# Reshaping a minibinder against a Pseudoxanthomonas enzyme

The target was 2-amino-4-hydroxy-6-hydroxymethyldihydropteridine diphosphokinase, a folate biosynthesis enzyme from Pseudoxanthomonas.

Target sequence: MTTRRYVLLLGSSLESPQVLRLAAELLSAQGLVEATSRCVQGPSVSAGDARHFHNQALVLACGLSPDALVPWLKATEAELGRVPGQAQCVIDIDLACECDAHGIVLWRDDAKLRHPLFVSLMQEVLDQLRGQPGS

Starting minibinder, 85 residues: DRERTRFFYELLRRQLRVAKRLILRRFRRGIYSEEEFREFRRFADDIMREADRLYYDGDSFTDSDMEYLGDRFDEFIEKLRRAAQ

The target's site combined hydrophobic residues (Leu14, Val19, Leu22, Leu26, Leu80, Val90) with polar ones such as Gln18, Arg21, Glu25 and Glu79. The binder faced it with helices 1 and 3.

All structures and outcomes were computed rather than measured, with each mutation judged by how a model rated the predicted interface. Each design was compared with the parent sequence, the best so far, and replaced it only by ranking higher.

## 1. R29W

R29W, in binder helix 1, left the ranking about level. Arg29 had only grazed target Ala29, and tryptophan found no lasting partner for its large ring.

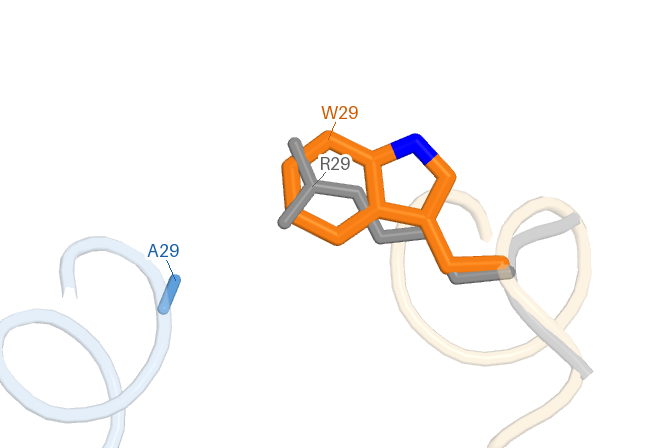
R29W beside target Ala29, with the old side chain gray, the new one orange and the target blue. Throughout, dashed lines are the polar contacts of just the one model drawn; only those that persist from model to model count as bonds in the text.

## 2. R25L

R25L, one turn earlier, ranked better and entered the parent sequence. Arginine had rested against target Ala29, which leucine only brushed. Binder Arg4 also lost its salt bridge to target Glu15, so the contacts did not readily explain the gain.

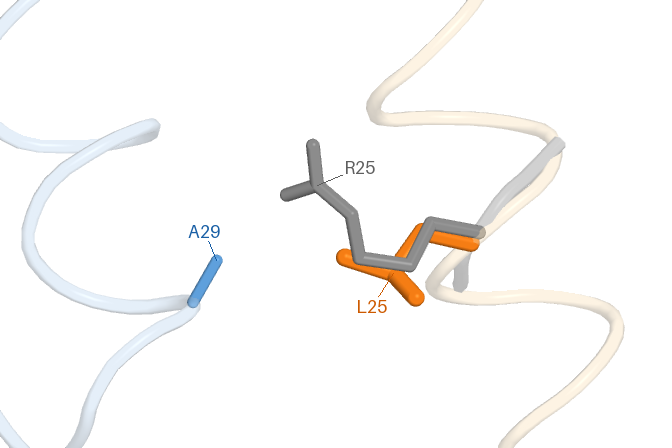
R25L beside target Ala29.

## 3. R29L

With R29L, the design was a far poorer predicted binder. In the new parent sequence, Arg29 hydrogen-bonded to the backbone of target Ala29, whereas leucine made no persistent contact. A hydrocarbon side chain cannot donate that bond, although this alone did not establish the cause of the drop.

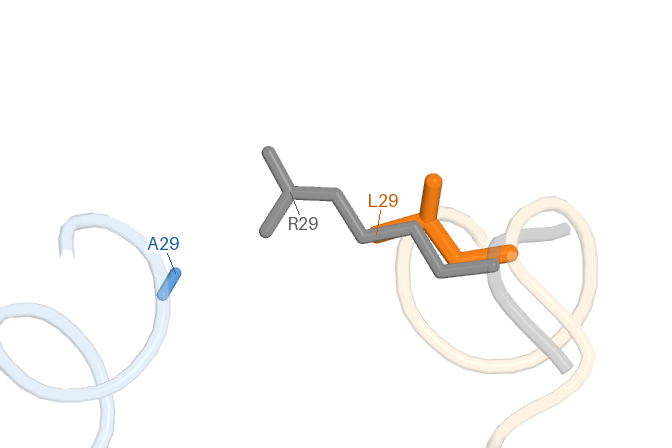
R29L near target Ala29.

## 4. Q15N

Q15N, midway along helix 1, ranked far lower. Gln15 had touched target Leu22 and hydrogen-bonded to the backbone of target Leu80. Asparagine, one carbon shorter, kept only the Leu22 contact. It probably left a polar group in hydrophobic surroundings without the reach to satisfy it.

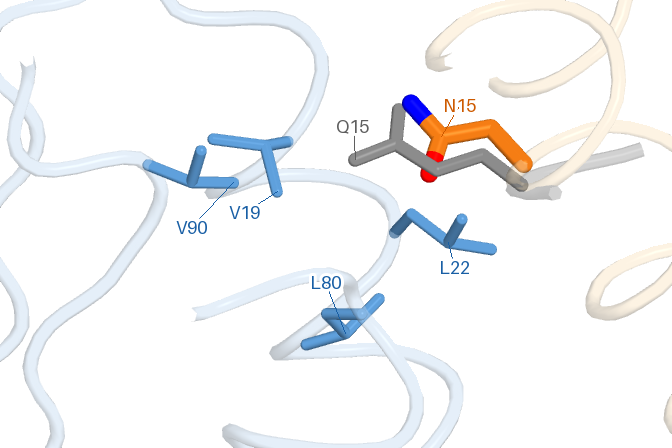
Q15N among target Val19, Leu22, Leu80 and Val90.

## 5. Q15F

Q15F outperformed the parent sequence in silico and was kept. Phenylalanine also gave up the backbone hydrogen bond, but nestled among target Leu14, Val19, Leu22, Leu80 and Val90. Read alongside Q15N, this suggested that the bond was expendable when a large nonpolar side chain filled the pocket. Binder Arg4 also regained its salt bridge to target Glu15.

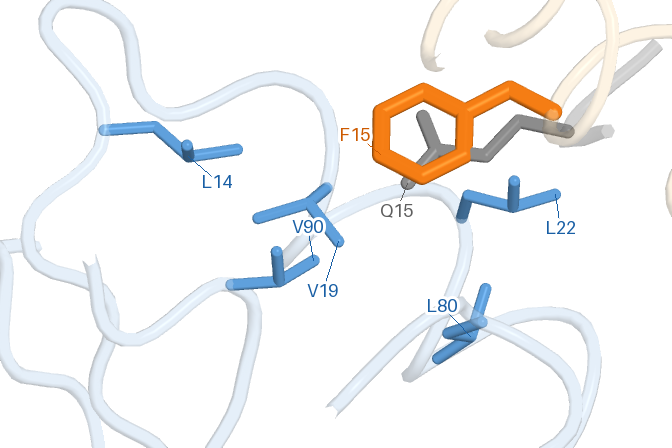
Q15F among target Leu14, Val19, Leu22, Leu80 and Val90.

## 6. D74W

In helix 3, D74W was far inferior by the score. Asp74 had leaned on target Gln18 and formed a salt bridge with target Arg21. Tryptophan touched both without pairing charges, and its bulky ring may have suited this polar patch poorly.

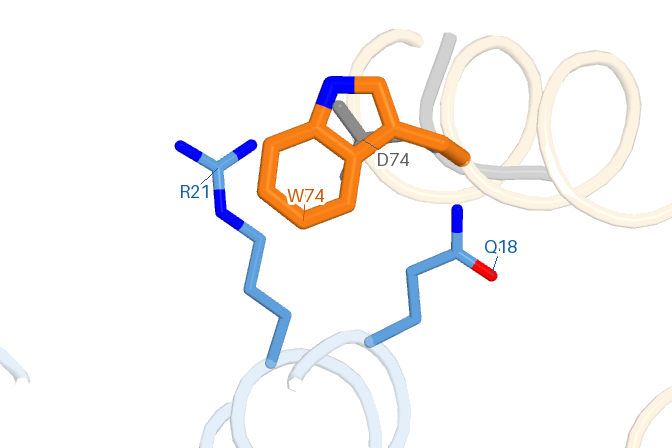
D74W with target Gln18 and Arg21.

## 7. R81K

R81K, late in helix 3, made no appreciable difference. Both side chains lay against target Glu25, consistent with one long, positive residue standing in for another.

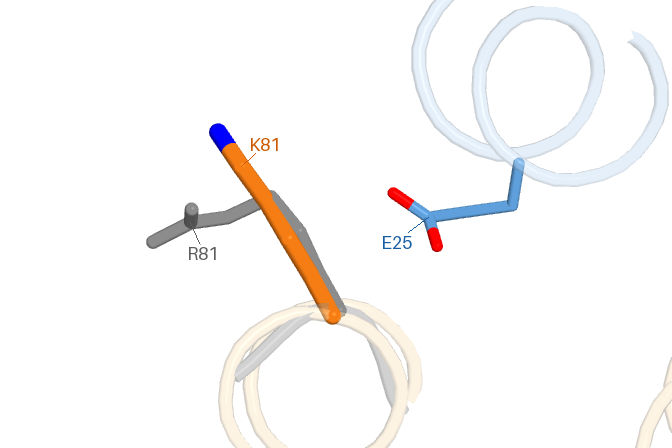
R81K beside target Glu25.

## 8. F7L, R14L and E78K

Together, F7L, R14L and E78K ranked worse. In helix 1, Phe7 had contacted target Leu14, Gln86 and Gln88, but leucine reached only Gln88. Binder Arg14 had hydrogen-bonded to the backbone of target Glu79 and lain against target Leu80 and Gly81, all of which its replacement merely skimmed.

In helix 3, reversing the charge of Glu78 removed a salt bridge with target Arg21. Any of these losses could have contributed.

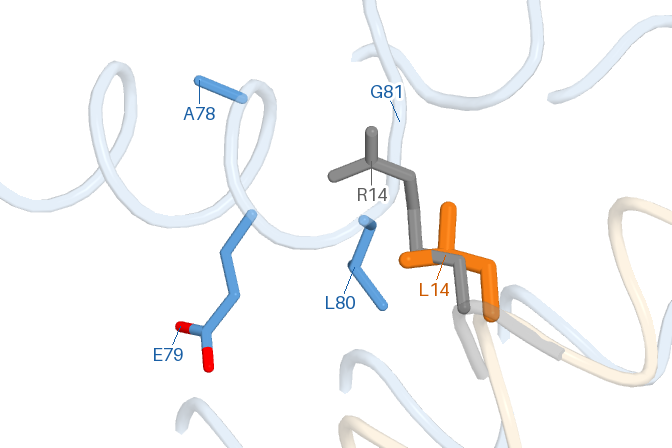
R14L with target Ala78, Glu79, Leu80 and Gly81.

## 9. E10R, L25H and M66K

The design carrying E10R, L25H and M66K roughly tied with the parent sequence. Binder positions 10 (helix 1) and 66 (helix 3) had no stable target contact before or after, and histidine, like leucine, only brushed target Ala29. Binder Arg29 lost its hydrogen bond without an evident net cost.

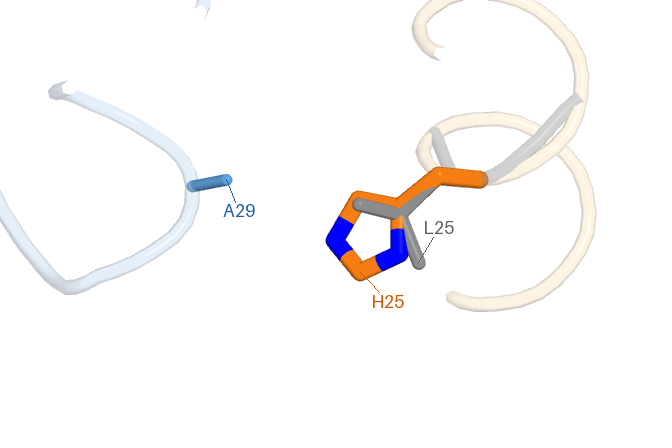
L25H beside target Ala29.

## 10. V18T

V18T, in helix 1, ranked about the same. Threonine, similar in shape to valine, preserved the contacts with target Leu26 and Glu79 and added a hydrogen bond to the latter's backbone. The cost of drawing a hydroxyl out of water may have offset that bond.

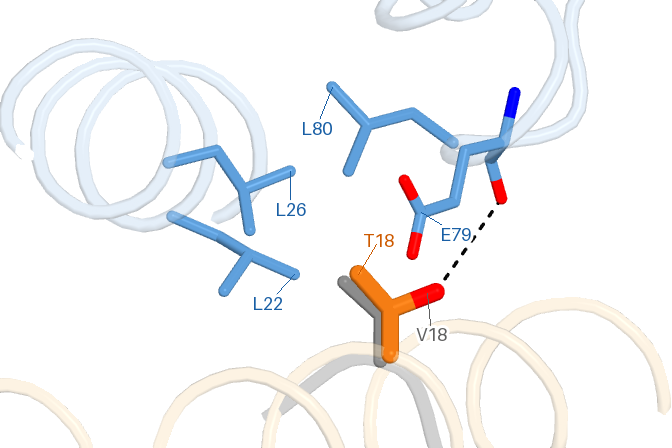
V18T among target Leu22, Leu26, Glu79 and Leu80.

## 11. G70D, D74K and I77L

Combining G70D, D74K and I77L in helix 3 gave a better predicted binder, which became the parent sequence. Gly70 had bonded to target Gln18 through its backbone, whereas aspartate hydrogen-bonded to both target Ser16 and Gln18. Binder Leu77 kept isoleucine's contact with target Arg21 and extended to target Gln18 and Leu22.

Binder Lys74 lay along target Gln18 and Arg21, replacing a salt bridge with neighboring positive charges. The added bonding and packing may have outweighed that repulsion, but no single mutation could be credited.

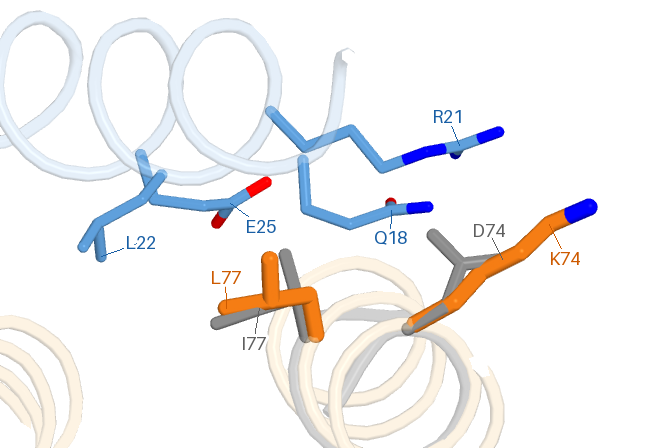
I77L and D74K with target Gln18, Arg21, Leu22 and Glu25.

## 12. F7I, L77D and L80F

F7I, L77D and L80F underperformed severely in silico. The binder could not be placed reliably, so its new contacts were unknown. Previously, Phe7 had rested on target loops, Leu77 had reached target Leu22, and binder Leu80 had scarcely met target Glu25. Putting a charge at the well-packed position 77 was one plausible cause, though it was not isolated.

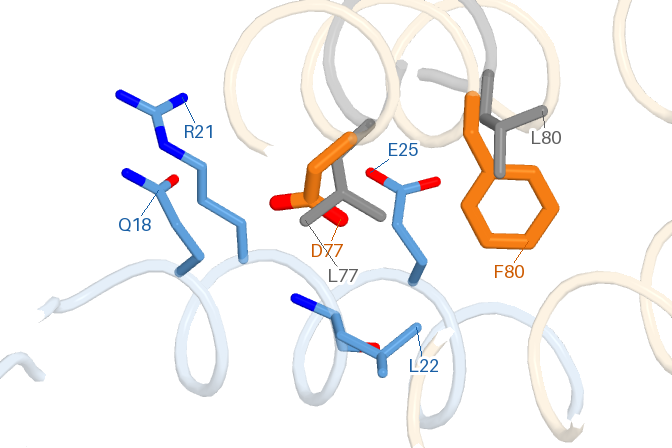
L77D and L80F, laid onto the parent sequence's pose, with target Gln18, Arg21, Leu22 and Glu25.

## 13. A19D

A19D, in helix 1, ranked lower. Both alanine and aspartate made only glancing contact with target Leu22, but binder Leu22 lost its packing against target Leu26. A carboxylate beside these leucines may have disturbed their fit.

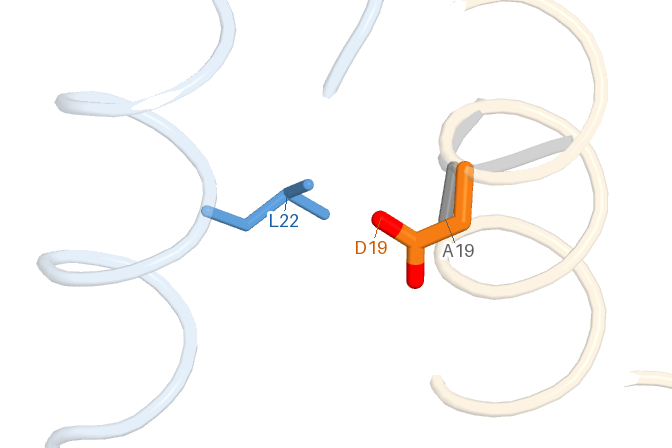
A19D beside target Leu22.

## 14. V18A, A19E and K74V

With V18A, A19E and K74V, the design ranked far worse, and no trustworthy binding arrangement emerged. Val18 had contacted target Leu22, Leu26 and Glu79, while Lys74 had contacted target Gln18 and Arg21. The acid at binder position 19 echoed A19D, but its effect could not be separated from the others.

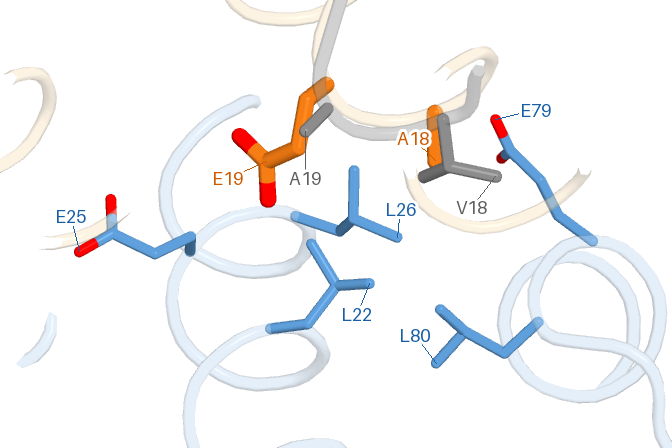
V18A and A19E with target Leu22, Glu25, Leu26, Glu79 and Leu80.

## 15. E78I

E78I was comparable to the parent sequence by the score. Isoleucine traded the salt bridge with target Arg21 for packing against the same residue, while binder Arg81 gained a salt bridge to target Glu25. These changes may have balanced out.

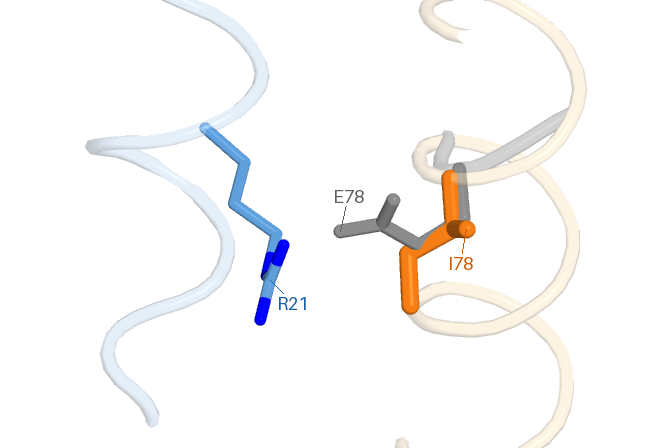
E78I beside target Arg21.

## 16. L22F, L25K and D70I

L22F, L25K and D70I produced a much poorer predicted binder, which sat differently on the target. Binder position 22 moved from target Glu25 and Leu26 to Ala29 and Gln30, and binder Lys25 had no consistent partner. Binder Ile70 met target Arg21 instead of hydrogen-bonding to target Ser16 and Gln18. Extra bulk at position 22 or lost bonds at position 70 could have prompted the shift.

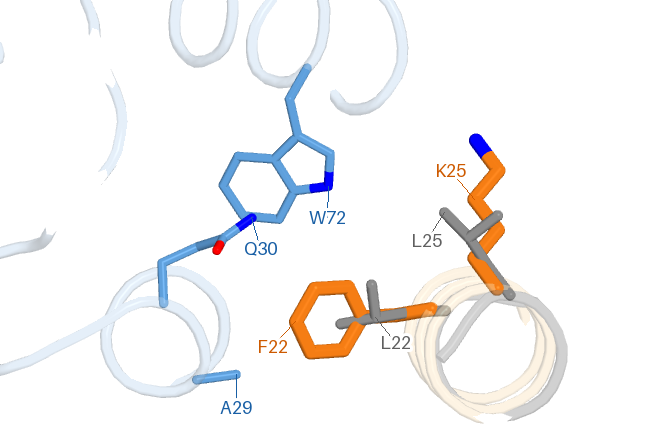
L22F and L25K with target Ala29, Gln30 and Trp72, the old binder laid onto the new pose.

## 17. R29L

R29L, made in the current parent sequence, left the ranking essentially unchanged. The hydrogen bond to the backbone of target Ala29 disappeared, just as in design 3, so that loss alone could not explain the earlier drop. The mutation's effect apparently depended on the rest of the binder.

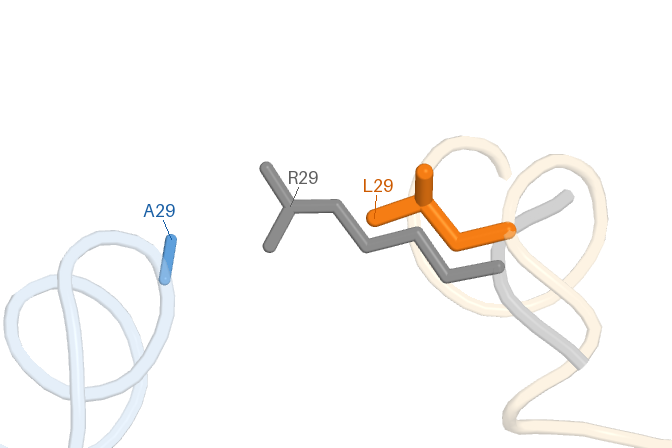
R29L next to target Ala29.

## 18. V18A

V18A alone ranked on a par with the parent sequence. Alanine retained contact with target Glu79 but lost target Leu22 and Leu26, while binder Arg14 gained a hydrogen bond to the backbone of target Ala78. This implicated A19E, K74V or a combined effect in the outcome of design 14.

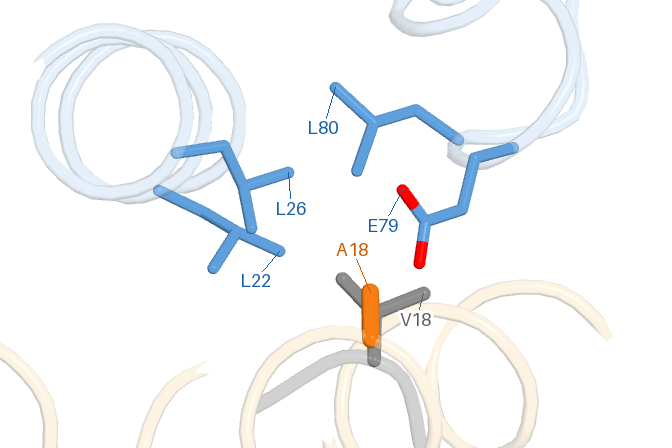
V18A among target Leu22, Leu26, Glu79 and Leu80.

## The resulting binder

Design 11 was the best overall. It carried Q15F, R25L, G70D, D74K and I77L, ranked far higher than the start, and had a confidently predicted interface.

Final sequence: DRERTRFFYELLRRFLRVAKRLILLRFRRGIYSEEEFREFRRFADDIMREADRLYYDGDSFTDSDMEYLDDRFKEFLEKLRRAAQ

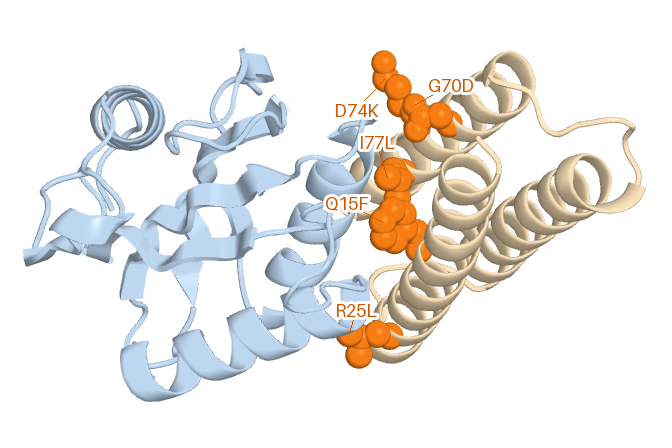
The final complex, with the target pale blue, the binder pale orange and side chains that differ from the start as orange spheres.

## What this target wants

The predictions favored a hydrophobic center on binder helix 1, with phenylalanine at position 15 filling the target's pocket, flanked by binder Phe7, Leu11 and Leu22. Around it, binder Arg4, Arg21 and Arg26 paired with target Glu15, Glu79 and Glu25, respectively, and binder Arg14 bonded to the target backbone. On helix 3, the favored combination was a hydrogen-bonding Asp70, a long, flexible Lys74 and a nonpolar Leu77.

The binder tolerated threonine or alanine at position 18, isoleucine at 78 and lysine at 81. Leucine ranked above arginine at 25, while the effect of replacing Arg29 varied with context.

The predictions argued against asparagine at binder position 15, an acid at 19 and tryptophan at 74. Smaller residues at 7 and 14, a charge at 77, extra bulk at 22 and a nonpolar residue at 70 were also suspect, though these appeared only alongside other mutations.